# Antibody substitutions against a SPOR domain-containing protein

The starting design is an antibody Fv that sits with both its heavy and light chains against a SPOR domain-containing protein from Alphaproteobacteria. All structures and outcomes here are computational predictions, not measurements, with each binding change reflecting how a model rates the variant's interface.

Target sequence: MTERRTERPLVIESIETPDGDRCVDIFRRADNTYGFEVYRRDLEDPSGWFPIGRHRFTNYESEDEARAAARQKIGWLP

Starting design: VH: EVQLVQSGAEVKKPGSSVKVSCKASGYSLTRSLIHWVRQAPGQSLEWIGYIDPKDSYTDYNQKFKNRATLTVDNPTNTAYMELSSLRSEDTAFYYCVNGLSTPRYWGQGTLVTVSS VL: DIQLTQSPSTLSASVGDRVTITCRASESLSEDGKNYLTWFQQKPGKAPKLLMYAADKLASGVPSRFSGSGSGTEFTLTISSLQPDDFATYYCQQGYESYYSFGQGTKVEVK

Predicted structure:
């Protein structure tokens, strides 16, 4: 039986590029799984962040695992 | 100002491929995403996918994932969409679109007709 | 995936009429006070033209007779006094997720 997620995750850290047009959010869900998501914005219209990929649907057991996965998949992360 | 100019109409046979170009002027492609959207005659709009020209990251509608390929050529400020294994149901206007949450600027459209 | 349903699918109207089109989303398109809902106008043989963004903001060069409202899952496009140039098909679109979804369209045609 599949249950839908209804709660917004807690953002632990948001890592932004120096030029400010991309960021990665590292987050924790209510069930204590972890994830990340990549966002893009237009600096000339910074009204909102658009999610890139669908990374937030992958569950990790720890913050460290989510961060490692983000670094592996996102080339601009330090 | 911002313009997206697409390549001309194409007539293709079933089983072949088509590659549509989308040349941007008035801005650098790397500033935003390029989405591709199609519309069969008399029907609604259908999202194919996007490419982020900054790192060539792509995401596709699952329906097209095995047949569509999105690319960019940053030196010429041009995006491309290739659709393979064409069939008659692929007959549509194909649009490139500049935007993030809001699809702001649209190309003029490219009619691709697939017939025997 | 988020589905958008417009009503009505077809609308017959006369110049001067007030026209209202609705768009219903299967999931909320609102987050942090922002609405990720866009409206387009399309005439036969032409690309869609941006009309409204963020649910209620007019795009550049769009006449003030167009207005938008709504939040969450329910959104409305209104034309206060229909003009001859307004006979067209109208689409709503969501940009909340990392993909686009479009409504099926509402054709506004002359009565």
């Amino acid at each position: 039986m599949t249950e839908r997620r209804t709660e917004r995750p807690l953002v632990i850290e948001s890592i932004e590029t120096p030029d400010g047009d991309r960021c990665v959010d590292i987050f924790r869900r209510a069930d204590n799984t972890y994830g990340f998501e990549v966002y893009r914005r237009d600096l000339e219209d910074p009204s909102g962040w658009f999610p890139i990929g669908r990374h937030r649907f992958t569950n990790y057991e720890s913050e460290d695992e989510a961060r490692a996965a983000a670094r592996q998949k996102i080339g601009w992360l330090p | 100002e911002v313009q997206l100019v697409q390549s001309g109409a194409e007539v293709k046979k079933p089983g072949s491929s088509v590659k549509v170009s989308c040349k941007a002027s008035g801005y650098s492609l790397t500033r935003s995403l390029i989405h591709w959207v199609r519309q069969a005659p008399g029907q609604s709009l259908e999202w194919i996918g996007y490419i982020d020209p900054k790192d060539s990251y792509t995401d596709y509608n699952q329906k097209f994932k095995n047949r569509a390929t999105l690319t960019v050529d940053n030196p010429t400020n041009t995006a491309y969409m290739e659709l393979s294994s064409l069939r008659s149901e692929d007959t549509a206007f194909y649009y490139c679109v500049n935007g993030l949450s809001t699809p702001r600027y649209w190309g003029q459209g490219t009619l691709v007709t697939v017939s025997s | 995936d988020i589905q958008l349903t417009q009503s009505p699918s077809t609308l017959s109207a006369s110049v001067g009429d007030r026209v209202t089109i609705t768009c219903r989303a299967s999931e909320s398109l609102s987050e942090d006070g922002k609405n990720y809902l866009t409206w387009f106008q399309q005439k036969p043989g032409k690309a869609p033209k941006l009309l409204m963004y963020a649910a209620d903001k007019l795009a550049s060069g769009v006449p003030s007779r167009f207005s938008g409202s709504g939040s969450g899952t329910e959104f409305t496009l209104t034309i206060s006094s229909l003009q001859p140039d307004d006979f067209a098909t109208y689409y709503c679109q969501q940009g909340y997720e990392s993909y686009y979804s479009f409504g099926q369209g509402t054709k506004v045609e002359v009565k």

Numbering runs sequentially along each chain. Heavy CDR-H2 forms salt bridges with target Asp19, Asp21, Arg22 and Arg40, while CDR-H3 lies against target Phe50. The light chain reaches target Arg8, Ser47, Arg54 and Arg56.

## Heavy tyrosine 50 to tryptophan, light serine 28 to isoleucine, light tyrosine 99 to arginine

Heavy Tyr50 rests on target Ile52 and light Tyr99 on target Arg54, while light Ser28 has no stable contact. The modelled interface improves greatly, and all three substitutions are carried forward.

Light Ile28 packs against target Glu3 and Arg4, with a backbone hydrogen bond to the latter. The other two keep their partners, despite like charges at light Arg99. Engaging the target's N-terminus may explain the gain, though no substitution is isolated.

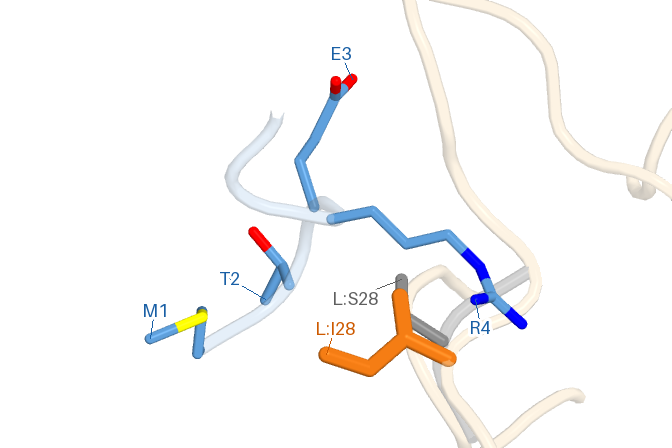
Light serine 28 to isoleucine beside target Met1 to Arg4, with the old side chain gray (overlaid on the new pose), the new one orange and the target blue. Only one of the repeated predictions is pictured each time, with dashes for its possible hydrogen bonds; some don't hold up in repeat predictions, and the text doesn't count them.

## Light lysine 34 to arginine, light tyrosine 96 to tryptophan

Light Lys34 hydrogen-bonds to the backbone of target Ser47 and Trp49; light Tyr96 contacts target Arg4 and hydrogen-bonds to Arg56. This variant ranks higher and becomes the best design so far.

Light Arg34 preserves the backbone bonds and adds packing on target Phe50, plausibly because its flat guanidinium suits an aromatic neighbour. Light Trp96 trades the hydrogen bond for contact with target Phe57. Either could contribute.

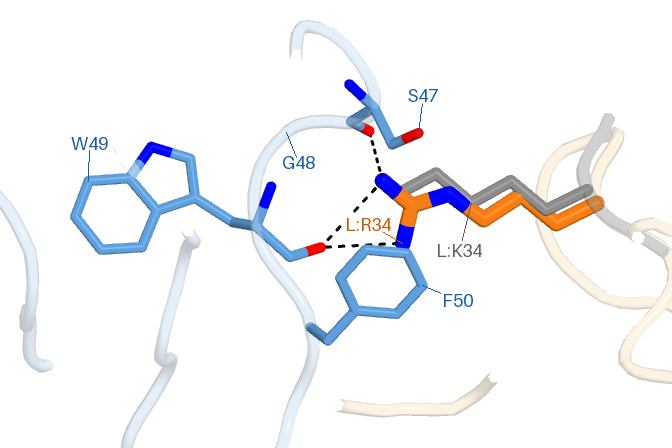
Light lysine 34 to arginine, with target Ser47 to Phe50.

## Heavy aspartate 59 to methionine, heavy leucine 100 to valine

Heavy Asp59 has no consistent partner, whereas heavy Leu100 lies against target Arg40, Arg41 and Phe50. The pair is predicted to be strongly deleterious.

Heavy Met59 only grazes the target. Heavy Val100 keeps leucine's partners and adds target Asp42, but elsewhere salt bridges to target Arg22 and Arg56 disappear. The shorter, branched side chain may seat the antibody differently.

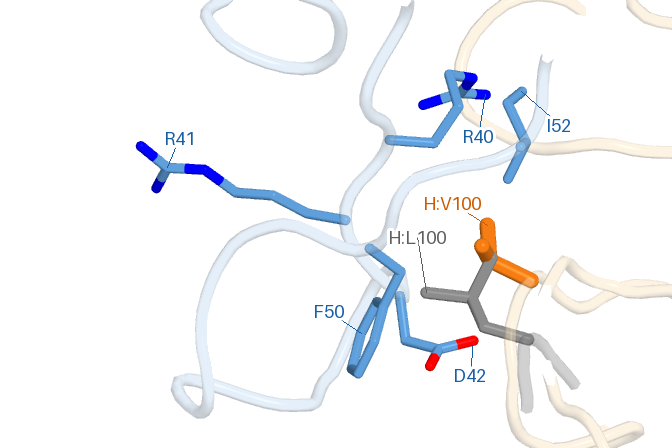
Heavy leucine 100 to valine, with target Arg40, Arg41, Asp42, Phe50 and Ile52.

## Light aspartate 32 to tryptophan

Light Asp32 makes a salt bridge with target Arg8 and a backbone hydrogen bond to Glu3. With tryptophan the modelled interaction gets stronger, making this the best design so far.

The backbone bond survives, and the indole lies along target Glu7, Arg8 and Pro9 while hydrogen-bonding to the Thr6 backbone. Broad packing apparently outweighs the lost ion pair.

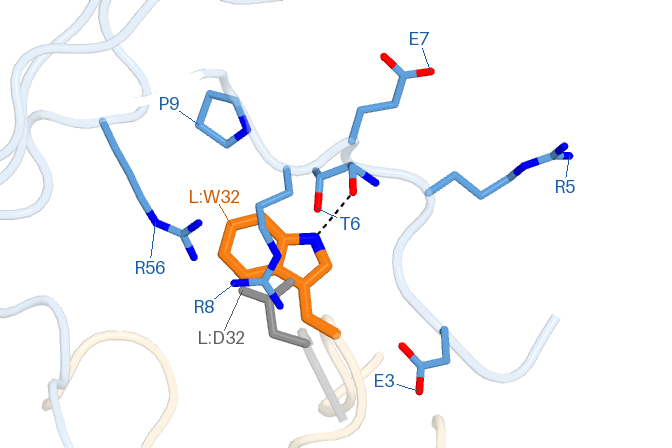
Light aspartate 32 to tryptophan, with target Glu3, Arg5 to Pro9, and Arg56.

## Heavy aspartate 52 to tyrosine, light glutamate 97 to aspartate

Heavy Asp52 pairs with target Arg40; light Glu97 pairs with target Arg56 and touches Pro51 and Phe57. The variant ranks far lower.

Light Asp97 keeps its salt bridge but shifts its packing. Heavy Tyr52 reaches target Asp21, Arg22 and Arg40 without offering a charge, and nearby CDR-H1 contacts are lost. Leaving target Arg40 uncompensated is a likely cost.

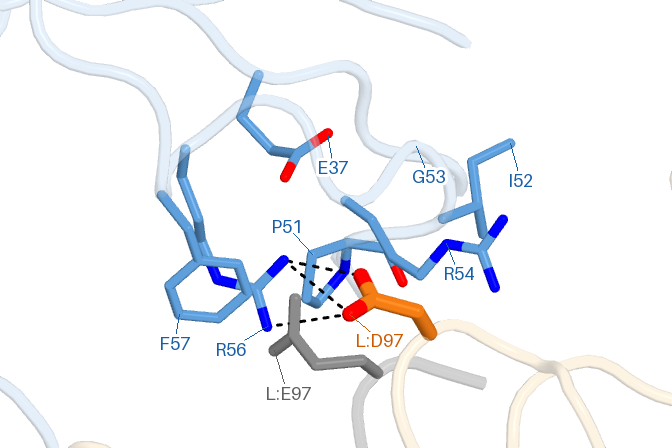
Light glutamate 97 to aspartate, with target Glu37, Pro51 to Arg54, Arg56 and Phe57.

## Heavy lysine 54 to histidine, heavy tyrosine 57 to histidine

Heavy Lys54 bridges target Asp19 and Asp21, and heavy Tyr57 brushes target His55. The change is predicted to be neutral and is not kept.

Heavy His54 hydrogen-bonds to target Asp21 and packs on Arg22, which seems an adequate replacement for the salt bridges. Heavy His57 finds no lasting partner.

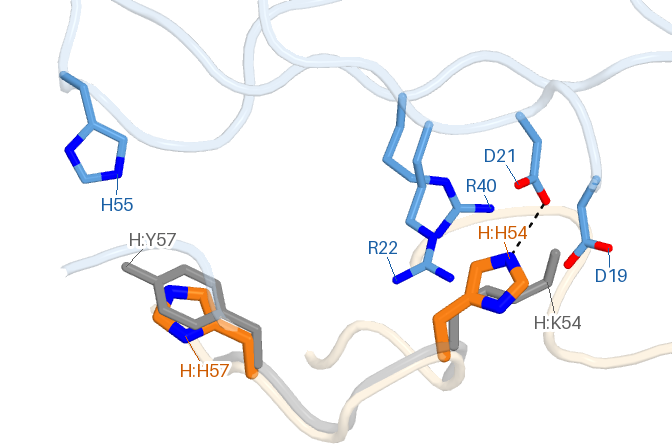
Heavy lysine 54 and tyrosine 57 to histidine, with target Asp19, Asp21, Arg22, Arg40 and His55.

## Heavy aspartate 52 to leucine, heavy leucine 100 to glutamine, light serine 30 to glycine

Heavy Asp52 and Leu100 both meet target Arg40, while light Ser30 holds target Thr2 to Arg4. The variant ranks much lower.

The model cannot place it reliably, so its contacts are unknown. Removing a charge, a hydrophobic side chain and a hydroxyl together may simply be too much.

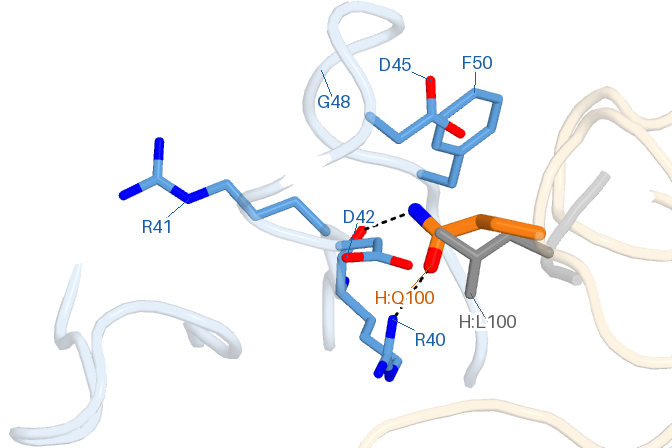
Heavy leucine 100 to glutamine, with target Arg40 to Asp42, Asp45, Gly48 and Phe50.

## Heavy arginine 31 to lysine, heavy aspartate 52 to serine

Heavy Arg31 pairs with target Asp42 and hydrogen-bonds through its backbone to target Arg40, whose charge heavy Asp52 balances. The modelled interface deteriorates sharply.

Heavy Lys31 pairs with target Glu44 instead, and heavy Ser52 offers target Arg40 only a neutral hydrogen bond. Both probably loosen the hold on this arginine.

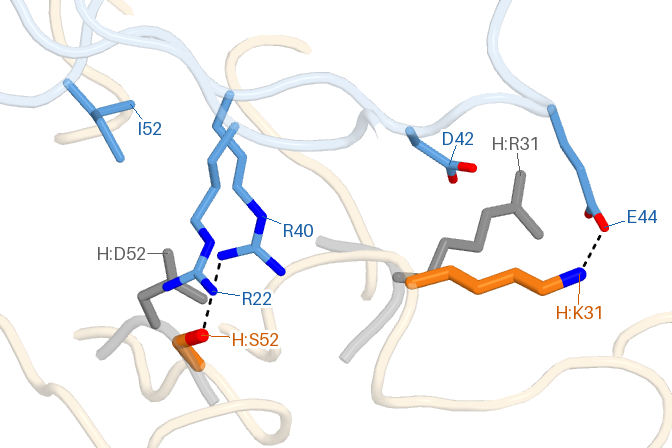
Heavy arginine 31 to lysine and aspartate 52 to serine, with target Arg22, Arg40, Asp42, Glu44 and Ile52.

## Heavy arginine 31 to tyrosine, heavy arginine 104 to tyrosine

These heavy arginines form salt bridges with target Asp42 and Asp45, respectively. With both replaced, the modelled interaction gets weaker.

Heavy Tyr31 retains only the backbone bond, and heavy Tyr104 rests on target Glu44 and Asp45. This acidic loop appears to prefer positive charge to aromatic packing.

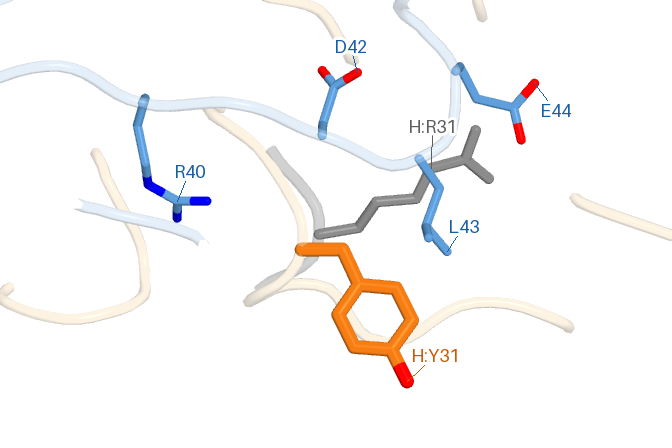
Heavy arginine 31 to tyrosine, with target Arg40 and Asp42 to Glu44.

## Light isoleucine 28 to serine, light tryptophan 32 to asparagine, light tryptophan 96 to tyrosine

All three light residues pack along the target's N-terminal stretch, between Glu3 and Pro9. Replacing them is predicted to be highly deleterious.

Light Ser28 and Tyr96 make hydrogen bonds, but light Asn32 keeps only its backbone bond to target Glu3. The lost packing probably matters, consistent with the earlier gain from tryptophan at light 32.

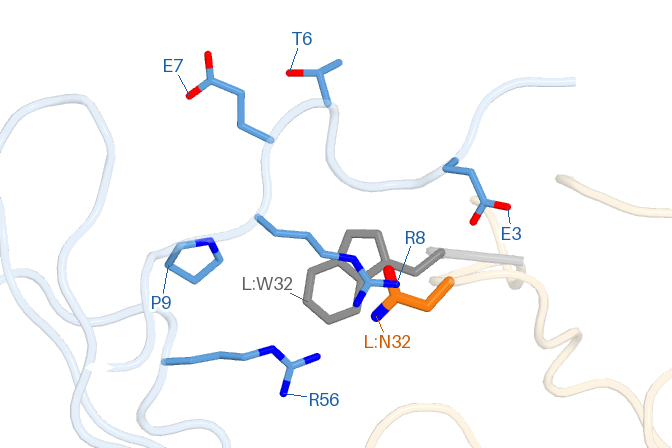
Light tryptophan 32 to asparagine, with target Glu3, Thr6 to Pro9, and Arg56.

## Heavy serine 32 to threonine, heavy aspartate 55 to leucine, light arginine 34 to tyrosine

Heavy Ser32 skims target Arg40 and Asp42, heavy Asp55 pairs with target Arg22, and light Arg34 grips the target Ser47 and Trp49 backbone. The modelled interaction gets much weaker.

Heavy Thr32 remains marginal, heavy Leu55 touches target Trp76, and light Tyr34 keeps only the packing on target Phe50. Nonpolar contact seems a poor exchange for these polar bonds.

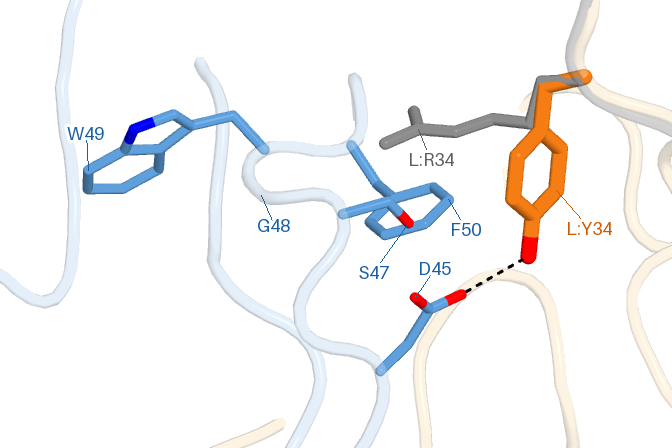
Light arginine 34 to tyrosine, with target Asp45 and Ser47 to Phe50.

## Heavy tryptophan 50 to tyrosine, light tryptophan 96 to valine, light glutamate 97 to aspartate

Heavy Trp50 covers target Ile52, light Trp96 meets target Arg4, and light Glu97 contacts target Pro51, Arg56 and Phe57. This combination ranks far lower.

Heavy Tyr50 and light Val96 hardly reach their partners. Light Asp97 keeps the salt bridge but leaves target Pro51 and Phe57. Smaller side chains presumably underfill the interface.

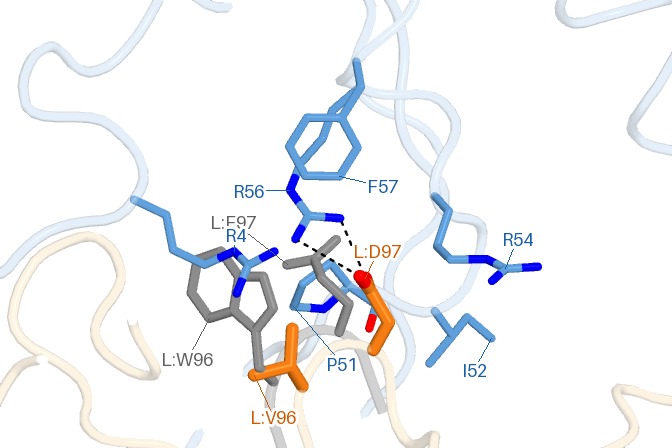
Light glutamate 97 to aspartate and tryptophan 96 to valine, with target Arg4, Pro51, Ile52, Arg54, Arg56 and Phe57.

## Heavy tyrosine 57 to histidine, light glycine 33 to alanine, light tyrosine 36 to phenylalanine

Heavy Tyr57 is peripheral, light Gly33 makes a backbone bond to target Glu3, and light Tyr36 packs on target Phe50. The modelled interface is essentially unchanged, and the variant is set aside.

Heavy His57 stays unengaged and light Ala33 loses the bond. Light Phe36 preserves the packing, suggesting the hydroxyl is dispensable.

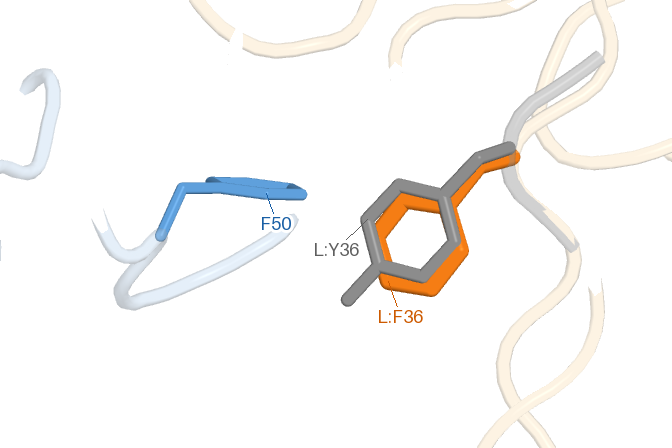
Light tyrosine 36 to phenylalanine, with target Phe50.

## Light glutamate 31 to leucine

Light Glu31 hydrogen-bonds to target Thr6 and forms a salt bridge with Arg56. Leucine here is predicted to be severely deleterious.

It merely grazes target Arg4, and neighbouring light Trp32 and Arg34 lose bonds to the target backbone. The carboxylate probably ties separate target segments together while positioning CDR-L1.

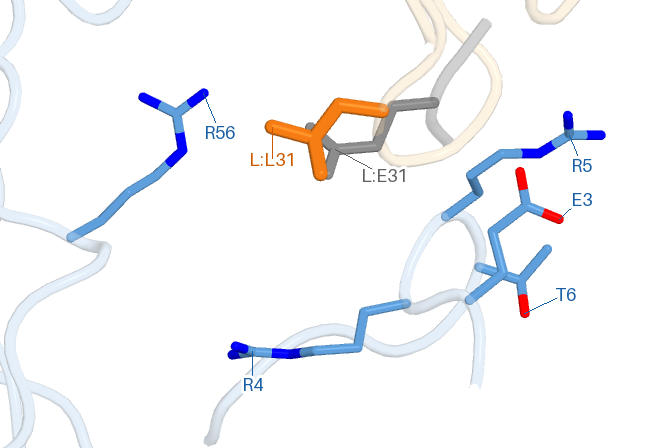
Light glutamate 31 to leucine, with target Glu3 to Thr6 and Arg56.

## Light glutamate 31 to isoleucine, light arginine 34 to serine

Light Glu31 links target Thr6 and Arg56, while light Arg34 holds target Ser47, Trp49 and Phe50. The modelled interface deteriorates greatly.

Light Ile31 packs on target Arg4, light Ser34 falls out of contact, and light Ile28 loses that same arginine. As with leucine, the missing carboxylate could be explanation enough.

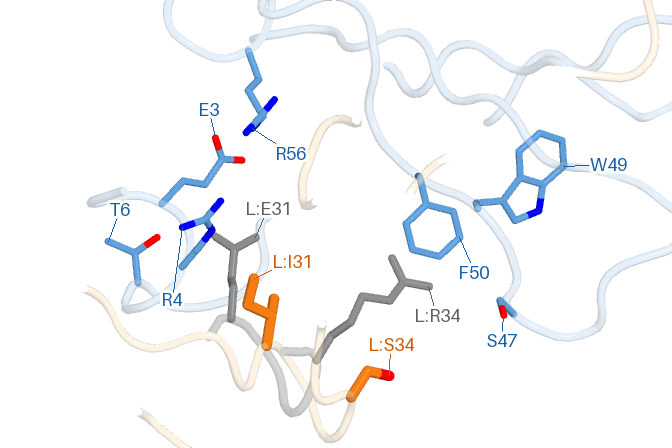
Light glutamate 31 to isoleucine and arginine 34 to serine, with target Glu3, Arg4, Thr6, Ser47, Trp49, Phe50 and Arg56.

## Heavy tyrosine 57 to tryptophan

Heavy Tyr57 makes only glancing contact with target His55. The variant ranks about level and is not adopted.

The larger ring finds no stable partner, so this position seems to contribute little.

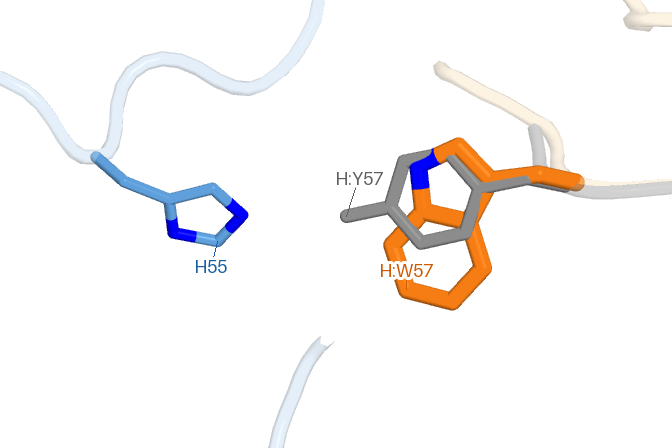
Heavy tyrosine 57 to tryptophan, with target His55.

## Heavy proline 53 to isoleucine, light tyrosine 36 to proline, light arginine 99 to lysine

Heavy Pro53 lightly touches target Arg40, light Tyr36 rests on target Phe50, and light Arg99 lies against target Arg54. The modelled interaction gets far weaker.

The pose shifts and CDR-H1 loses contacts. Heavy Ile53 disengages and light Lys99 scarcely meets its partner, though light Pro36 still touches target Phe50. Removing one proline and adding another may distort the loops.

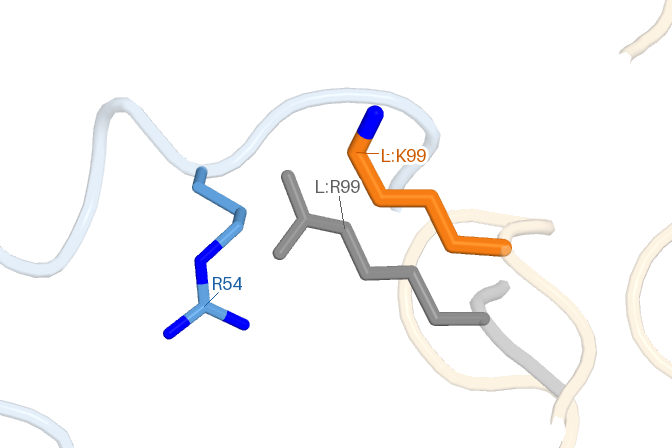
Light arginine 99 to lysine, with target Arg54.

## What this target wants from a binder

The best design overall is the light aspartate 32 to tryptophan variant, which also carries heavy Trp50 and light Ile28, Arg34, Trp96 and Arg99. It ranks far above the start, with a confidently predicted interface.

Final design: VH: EVQLVQSGAEVKKPGSSVKVSCKASGYSLTRSLIHWVRQAPGQSLEWIGWIDPKDSYTDYNQKFKNRATLTVDNPTNTAYMELSSLRSEDTAFYYCVNGLSTPRYWGQGTLVTVSS VL: DIQLTQSPSTLSASVGDRVTITCRASEILSEWGRNYLTWFQQKPGKAPKLLMYAADKLASGVPSRFSGSGSGTEFTLTISSLQPDDFATYYCQQGWESRYSFGQGTKVEVK

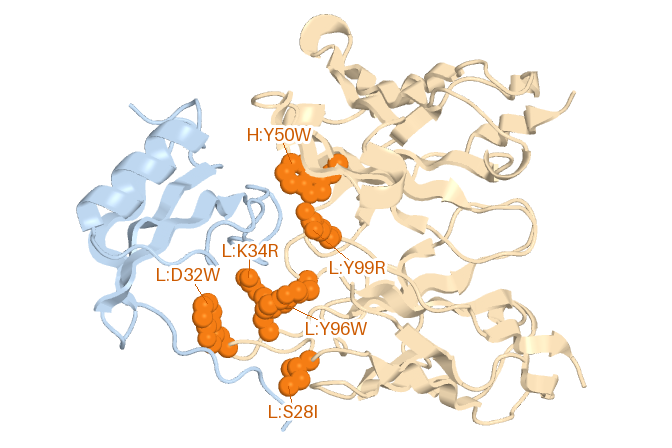
The final complex, with the target pale blue, the binder pale orange and the substituted side chains as orange spheres.

The predictions favor a light CDR-L1 that runs along the target's N-terminus. The clearest evidence, from single substitutions, supports a broad aromatic at light 32 over target Glu7 to Pro9, and glutamate at light 31 between target Thr6 and Arg56.

Combined substitutions give less certain support to bulky packing at light 28 and 96 and heavy 50, leucine at heavy 100, and glutamate's reach at light 97. They also favor aspartates at heavy 52 and 55 facing target Arg40 and Arg22, arginines at heavy 31 and 104 facing the acidic loop, and arginine at light 34 donating hydrogen bonds to the target backbone.

Heavy 57 appears permissive, as do histidine at heavy 54 and phenylalanine at light 36. The predictions argue against making light 31 hydrophobic, stripping the charges around target Arg40, shrinking the packing side chains, or moving prolines within the loops.